Mutating a minibinder against a bacterial nucleoside-diphosphate kinase

The target was a nucleoside-diphosphate kinase from a Lentimicrobiaceae bacterium, one of a family of enzymes that move phosphate between nucleotides. The site was an exposed beta strand, partly hydrophobic and partly acidic, together with the helices and loops around it. All structures and binding outcomes here are predictions, with no experimental measurements behind them.

Target sequence: MRSTSDIQEDGFGYNSTMLADYDSFIIIKPKFLRYTDEIIKDLHRHDFIIIEAEEKTLTREEAETIYSCHKGKPFFDELVEYMTSGPCIGMILLSPFSDKYHATEVLLQIKSKYRKRYSIDKTRNVMHCSDSYQSALHEAETFFNQH

Starting design: MRRRRFRISRRDIRQLRKLRRAWRRSNSSWSGEHLRYYREQIRKLRESFLEKMKKFFKRRRRRR

Predicted complex (target, then binder):
């Protein structure tokens, strides 16, 4: 039997409240969690609010769903194996003063900055940012609401 | 399995989004006083869950 409290909250705006109203979703990748404080400072500087966060190790199914746009590419299996190799932190972000397209552009700039500083390679490249509002809804649902 | 989660209340999320919508509807025609007022309301609401967020990110032993 599923938890009735979880179902009751989801029934009132089942994932749709969380999915429809948040701006952005990011993941700080495994082995880059030590940069979390630095990244959060930049998020706050740009007026982002962390409304939900979770630290966990993704299952293979979760990682395959989040990165499904890369299925069939030669690097896909390596990416999934890396994303399941240890804990990551997923965050849902809201920007109170900008629209979702501006918020996405700012996050991509932040991502580019940290990747330039700390990336090891194209897979071990610090953080994942959803590239659109629709991707953010799908990826966040997978990250927070599975199984 | 232990889940380390932070989540603000749905009531707080609704209040943030309500303030954002009010701000976005009005920002092109408002004076500096109105801008300051809305920013202050958002800051006050954000402060109410800031310590909870800090606990989530700082509860772990340092990562050295």
């Amino acid at each position: 039997m599923r938890s009735t409290s979880d179902i009751q909250e989801d029934g009132f705006g089942y994932n749709s409240t969380m999915l429809a109203d948040y701006d952005s979703f990011i993941i700080i990748k495994p082995k880059f969690l030590r940069y979390t404080d630095e990244i959060i400072k930049d998020l706050h500087r740009h007026d982002f609010i962390i409304i939900e966060a979770e630290e966990k190790t993704l299952t293979r199914e979760e990682a395959e769903t989040i990165y499904s746009c890369h299925k069939g590419k030669p690097f896909f299996d390596e990416l999934v194996e890396y994303m399941t190799s240890g804990p990551c932190i997923g965050m849902i972000l809201l920007s109170p003063f900008s629209d979702k397209y501006h918020a996405t552009e700012v996050l991509l700039q932040i991502k580019s900055k940290y990747r330039k500083r700390y990336s090891i390679d194209k897979t071990r490249n610090v953080m994942h940012c959803s590239d659109s509002y629709q991707s953010a809804l799908h990826e966040a649902e997978t990250f927070f609401n599975q199984h | 399995m232990r889940r380390r989660r932070f989540r603000i209340s749905r009531r707080d999320i609704r209040q943030l989004r309500k303030l954002r919508r009010a701000w976005r509807r009005s920002n092109s025609s408002w004076s500096g006083e109105h801008l300051r007022y809305y920013r202050e309301q958002i800051r006050k609401l954000r402060e109410s869950f800031l310590e909870k967020m800090k606990k989530f990110f700082k509860r772990r032993r340092r990562r050295r």

The 64-residue binder had a short strand followed by two helices. Its strand paired with the target's, which ran from Ile49 to Lys56. Its first helix reached the target's Asp21, Asp23 and the loop around Phe97, while its second lay across the target's Ile40, His44 and Ile50. Each mutant was built from and compared with the reference, meaning the best design up to that point. Mutations always refer to binder residues.

Arg5Val, in the binder's strand, made no real difference to the prediction. Arginine had rested against the target's Glu54, and valine touched both Glu54 and Glu52. Despite these acidic neighbours, a positive charge seemed optional here. The starting design remained the reference.

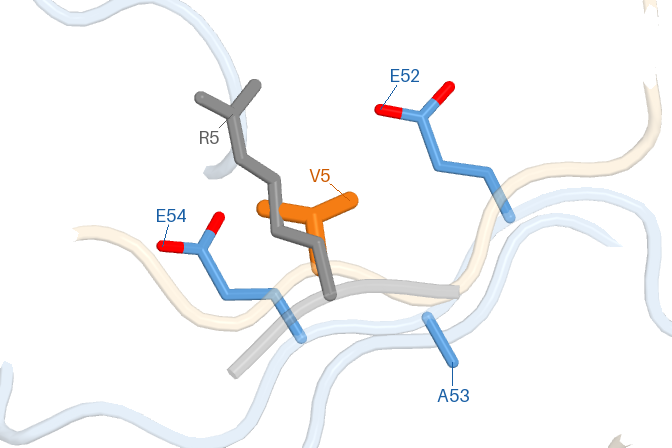
Arg5Val beside the target's Glu52, Ala53 and Glu54, with the old side chain in gray, the new one in orange and target residues in blue. Only one of the repeated predictions is pictured each time, with dashes for its possible hydrogen bonds; the text follows the consensus of the predictions, so the two can differ.

Arg60Lys, late in the second helix, came out level with the reference. Arginine had packed against the target's Glu55, whereas lysine formed a salt bridge with it. Exposed charge pairs compete with water, which may be why this one earned the mutation no place in the design.

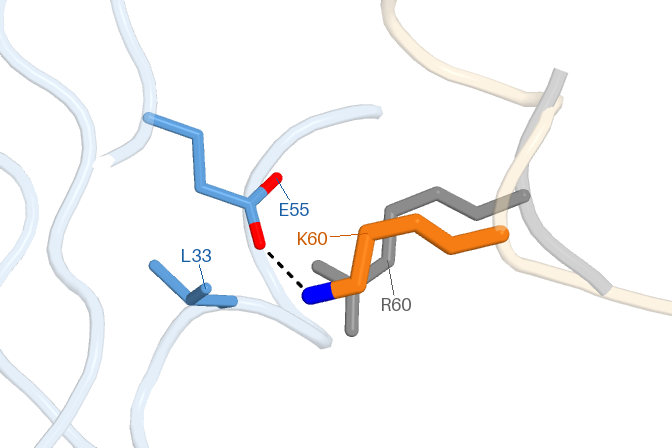
Arg60Lys with the target's Leu33 and Glu55.

With Ile8Phe, in the loop after the strand, the predicted effect was negative. Isoleucine had both packed against the target's Ile51 and shared a backbone hydrogen bond with it. Phenylalanine kept only the hydrogen bond, and the binder's Phe6 also lost touch with the target's Ile50. The flat ring apparently fitted this spot poorly, and it was discarded.

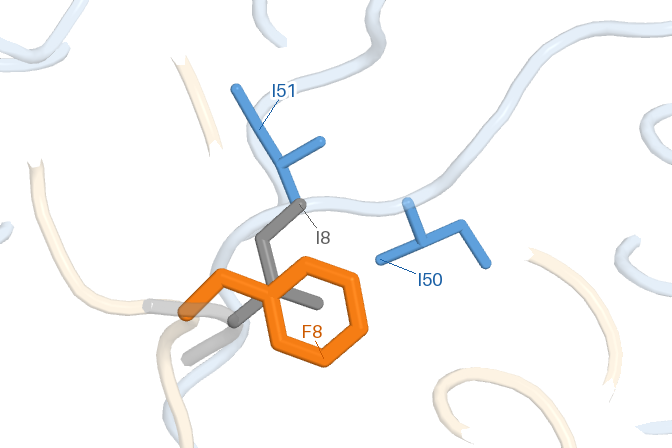
Ile8Phe near the target's Ile50 and Ile51.

Arg5Asn left the prediction about where it was and was not kept. Asparagine lay against the target's Glu54 as arginine had. With charged, hydrophobic and polar residues faring alike, this strand position looked tolerant.

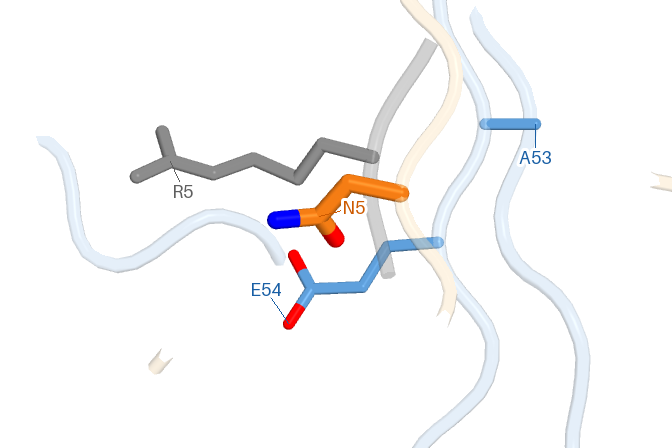
Arg5Asn next to the target's Ala53 and Glu54.

Arg4Glu/Arg24Lys/Arg63Tyr was, by the model, about as likely to bind as the reference. Glu4 preserved the backbone hydrogen bond to the target's Glu55 but replaced packing and a salt bridge with two negative charges close together. Lys24 only grazed the target's Asp99, which arginine had leaned on. Tyr63, where arginine had made no lasting contact, packed against the target's Leu33 and Arg34 and hydrogen-bonded to Glu55. These effects may have cancelled, but they could not be separated, and none of the mutations was retained.

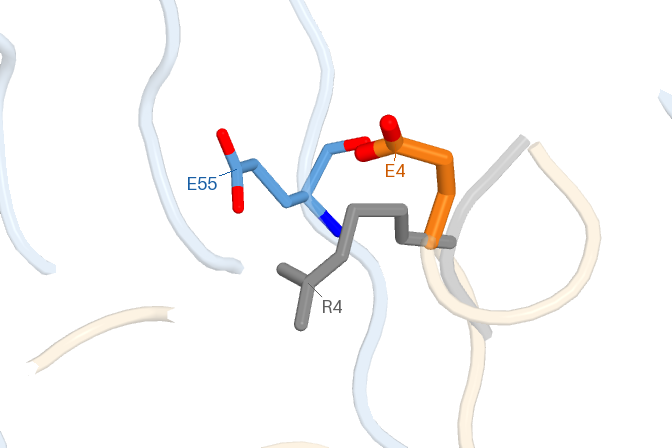
Arg4Glu, from the triple mutant, beside the target's Glu55.

Phe6Trp came out ahead in the prediction and became the reference. In the middle of the binder's strand, phenylalanine had packed against the target's Ile50, Glu52 and Ala53. Tryptophan covered Ile50, Ile51 and Glu52 and kept the backbone hydrogen bond to Ala53. The larger ring plausibly buried more of the strand's hydrophobic surface. The binder also shifted, bringing its Arg46 to the target's His44 and Asp47, so the benefit may not have been purely local.

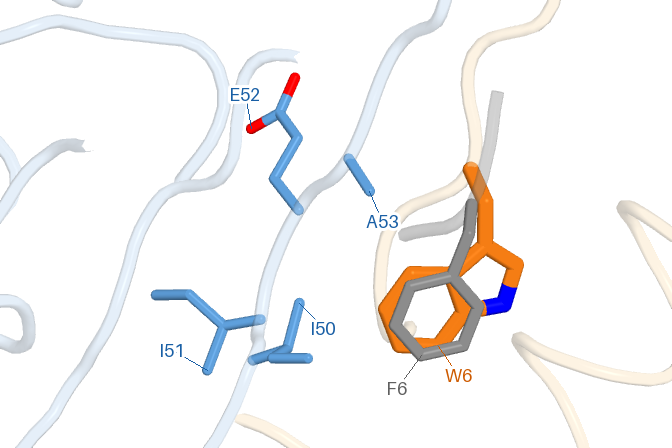
Phe6Trp along the target's Ile50, Ile51, Glu52 and Ala53.

Ile8Met was a predicted loss and was set aside. Methionine kept both the packing and the backbone hydrogen bond with the target's Ile51, so its own contacts did not explain the result. The binder moved, however, and its Phe49 left the target's Ile49. Taken with the phenylalanine mutant, this suggested that isoleucine's compact, branched shape mattered beyond its hydrophobicity.

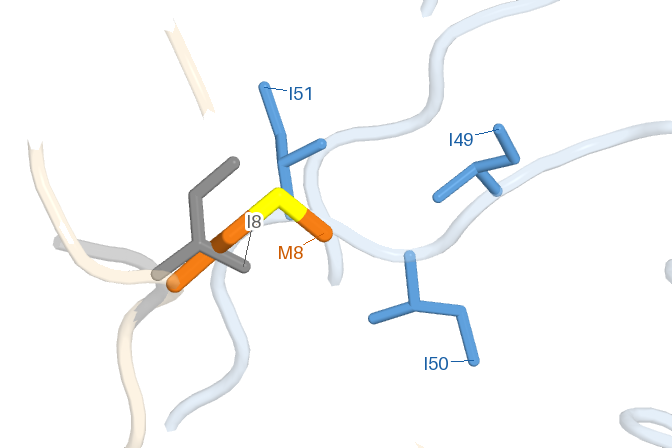
Ile8Met with the target's Ile49, Ile50 and Ile51.

For Arg14His, in the first helix, the predicted effect was negligible. Arginine had only brushed the target's Phe12, and histidine made no consistent contact. There was probably little to lose at this edge of the interface, and the reference stood.

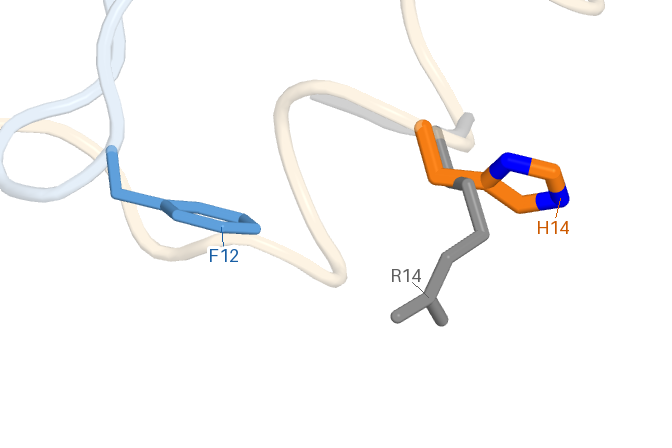
Arg14His and the target's Phe12.

Arg4Asn gave a predicted gain and was carried forward alongside Trp6. In the loop before the binder's strand, asparagine kept arginine's backbone hydrogen bond and packing with the target's Glu55 but gave up the salt bridge. That charge pair was therefore dispensable, although the contacts did not show why the mutant improved. Unlike the earlier glutamate, asparagine kept the packing and brought no repelling charge.

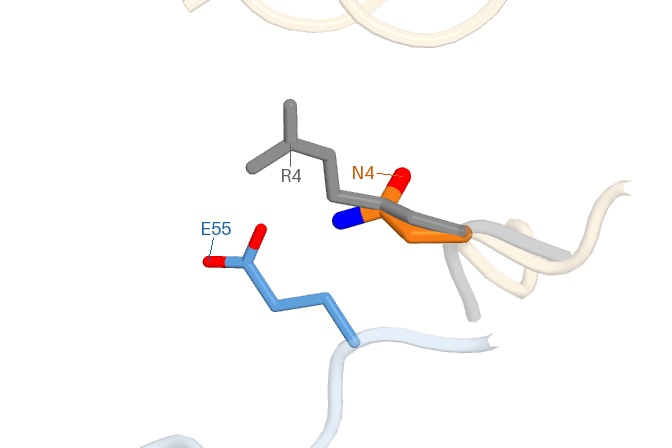
Arg4Asn against the target's Glu55.

Arg46Ala/Ser48Asn/Phe49Asn, all in the second helix, was more likely to bind, by the model, and became the new reference. Arg46 had hydrogen-bonded to the target's His44, formed a salt bridge with Asp47 and packed on His44 and Ile49; alanine kept only the Ile49 contact. Asn49 gave up phenylalanine's packing on that same isoleucine, and position 48 stayed clear of the target before and after. Elsewhere, the binder's Ile13 reached the target's Ile51 and its Arg43 reached Phe97, while Trp6 lost Ile51 and Glu52. Removing bulk may have let the helices settle better, but no single mutation could be credited.

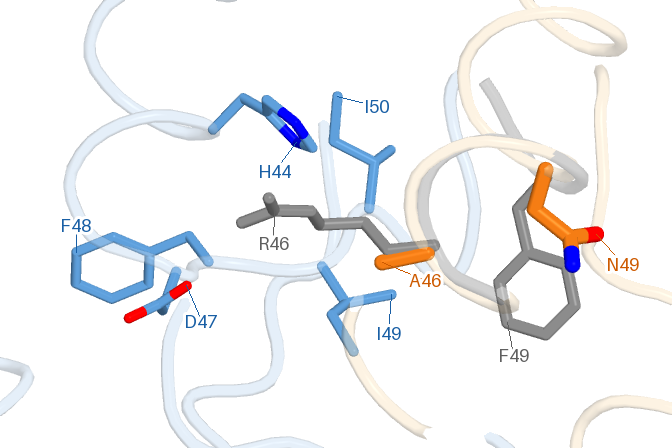
Arg46Ala and Phe49Asn with the target's His44, Asp47, Phe48, Ile49 and Ile50.

Met1Leu brought neither a predicted gain nor a loss. Neither residue at the binder's tip held any lasting contact with the target. A few contacts changed elsewhere, including the loss of a salt bridge between the binder's Arg17 and the target's Asp21, but the mutation offered no advantage and was dropped.

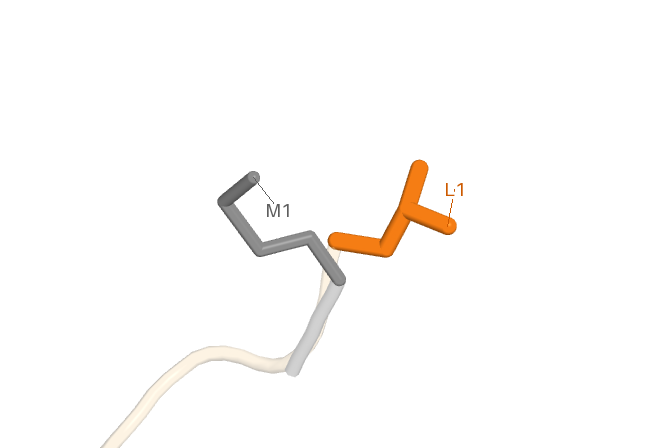
Met1Leu, with no target residue close enough to be drawn.

Ile42Leu came out behind in the prediction. From the second helix, isoleucine had packed against the target's Pro96 and Phe97, and leucine touched these plus Asp47 and Ile49. But the binder shifted, and its Arg20 lost hydrogen bonds to the backbone of the target's Ser95 and Pro96. Moving the side chain's branch point seemed to disturb the fit around this loop, despite the wider reach, so isoleucine stayed.

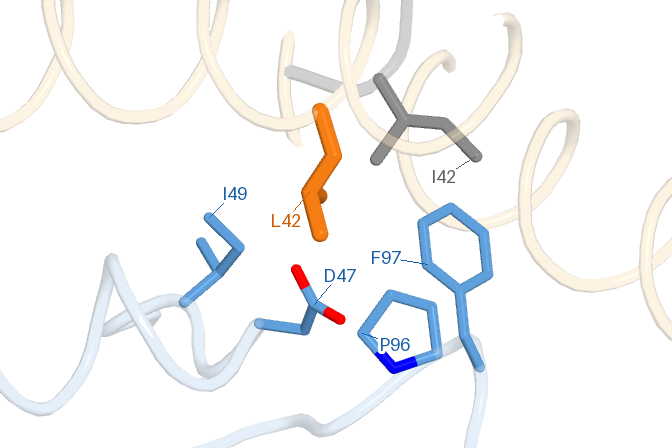
Ile42Leu among the target's Asp47, Ile49, Pro96 and Phe97.

The prediction hardly moved for Arg21Lys, and the reference was unchanged. This first-helix position kept its positive charge and made no persistent contact with the target in either form, so the result was unsurprising.

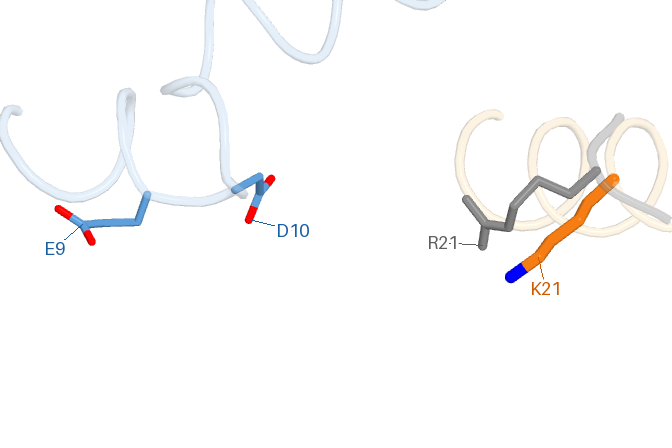
Arg21Lys with the target's Glu9 and Asp10.

Leu16Gln, also in the first helix, was less likely to bind, by the model, and was not adopted. Leucine had spanned the target's Ile49 and Leu94, while glutamine touched only Ile49. The binder shifted, its Arg17 lost the salt bridge to the target's Asp21, and its Arg20 lost the hydrogen bond to Pro96. A polar amide was probably a poor match for this hydrophobic patch, where it would shed water without finding good partners.

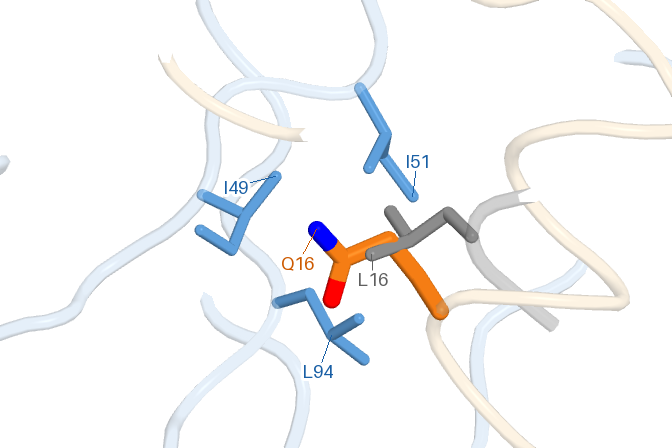
Leu16Gln facing the target's Ile49, Ile51 and Leu94.

Arg43Lys, in the second helix, tied with the reference in the prediction and was not taken up. Lysine kept arginine's packing on the target's Phe97 but lost its salt bridge to Asp47. The binder's Arg39 then paired with Asp47, which may have made up the difference.

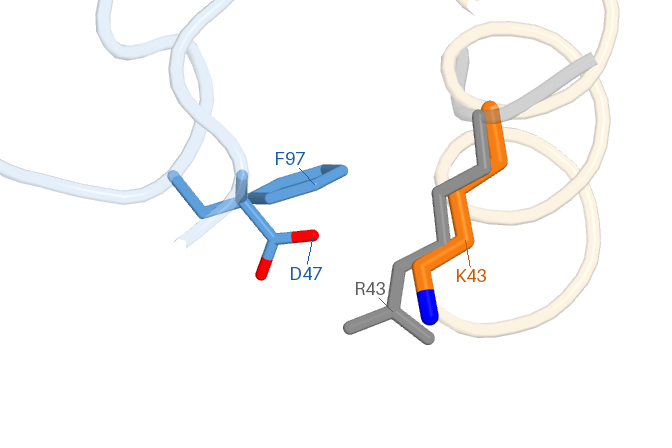
Arg43Lys near the target's Asp47 and Phe97.

Phe57His, further along that helix, produced a predicted loss. In the reference, phenylalanine packed against the target's Ala53. Histidine only skimmed the target's Thr36, Asp37, Ile40 and Ile89, and the binder moved, separating its Arg3 from the target's Glu54 and Phe144. New salt bridges from the binder's Arg60 and Arg61 did not compensate. The smaller, more polar ring probably anchored the helix less well, and phenylalanine was retained.

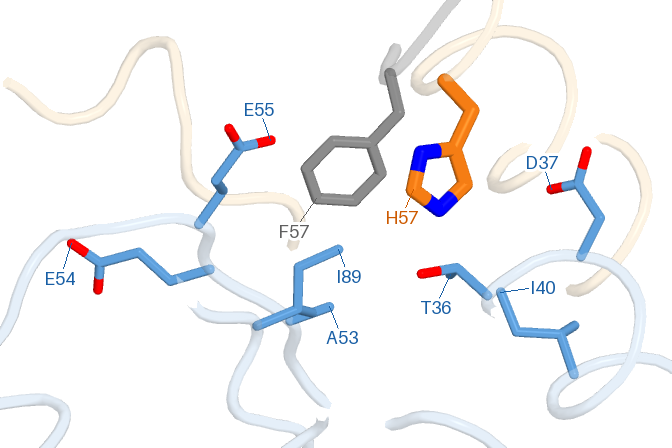
Phe57His with target residues including Thr36, Asp37, Ile40, Ala53 and Ile89.

Arg17Lys, in the first helix, had no appreciable predicted effect and was not kept. Lysine maintained the packing and salt bridge with the target's Asp21 but lost arginine's contact with Phe12. Either positive side chain appeared adequate here.

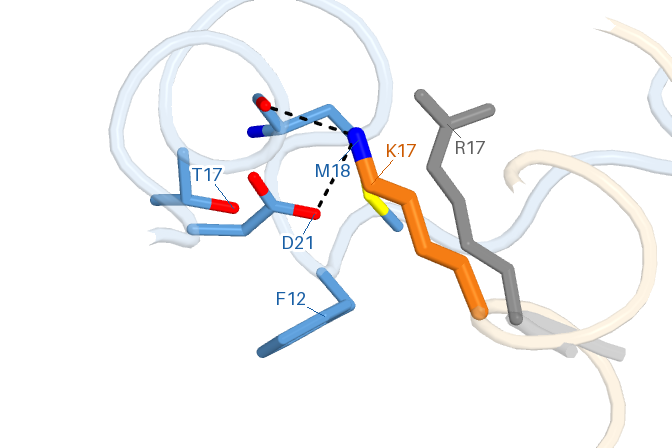
Arg17Lys with the target's Phe12, Thr17, Met18 and Asp21.

The best design overall combined Arg4Asn, Phe6Trp and Arg46Ala/Ser48Asn/Phe49Asn. It came out far ahead of the starting design in the prediction, and its interface was modelled with confidence.

Final design: MRRNRWRISRRDIRQLRKLRRAWRRSNSSWSGEHLRYYREQIRKLAENNLEKMKKFFKRRRRRR

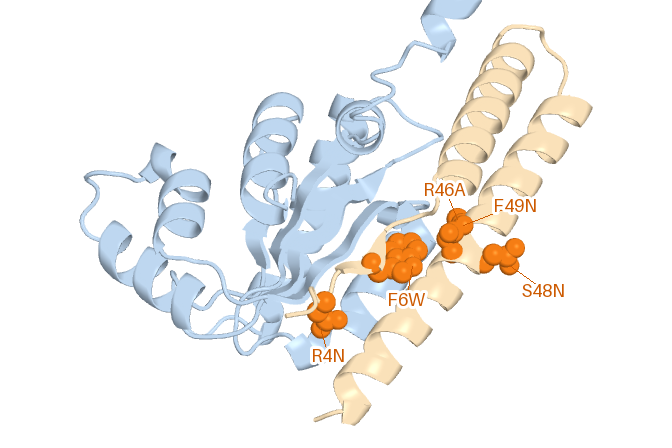
The final complex, with the target in pale blue, the binder in pale orange and side chains that differ from the start as orange spheres.

For this target, the predictions favored a binder that paired with the exposed strand, with backbone hydrogen bonds from binder positions 4, 6 and 8 to the target's Glu55, Ala53 and Ile51. They preferred neutral asparagine to arginine at 4, a large tryptophan at 6 over the target's Ile50, and branched isoleucine at 8. On the helices, they favored well-fitted hydrophobic side chains: Leu16 against the target's Ile49 and Leu94, Ile42 against Pro96 and Phe97, and Phe57 by Ala53. Alanine at 46 with asparagines at 48 and 49 was favored as a set.

Positive side chains complemented the acidic rim, with binder position 17 meeting the target's Asp21 and Arg20 meeting Asp23 and the nearby loop backbone, though Arg20 itself was never mutated. Binder positions 1, 5, 14, 21, 43 and 60 tolerated the substitutions tried. What the predictions argued against was putting polar residues at 16 or 57, reshaping the isoleucines at 8 or 42, and assuming that an extra contact or salt bridge would make a better design.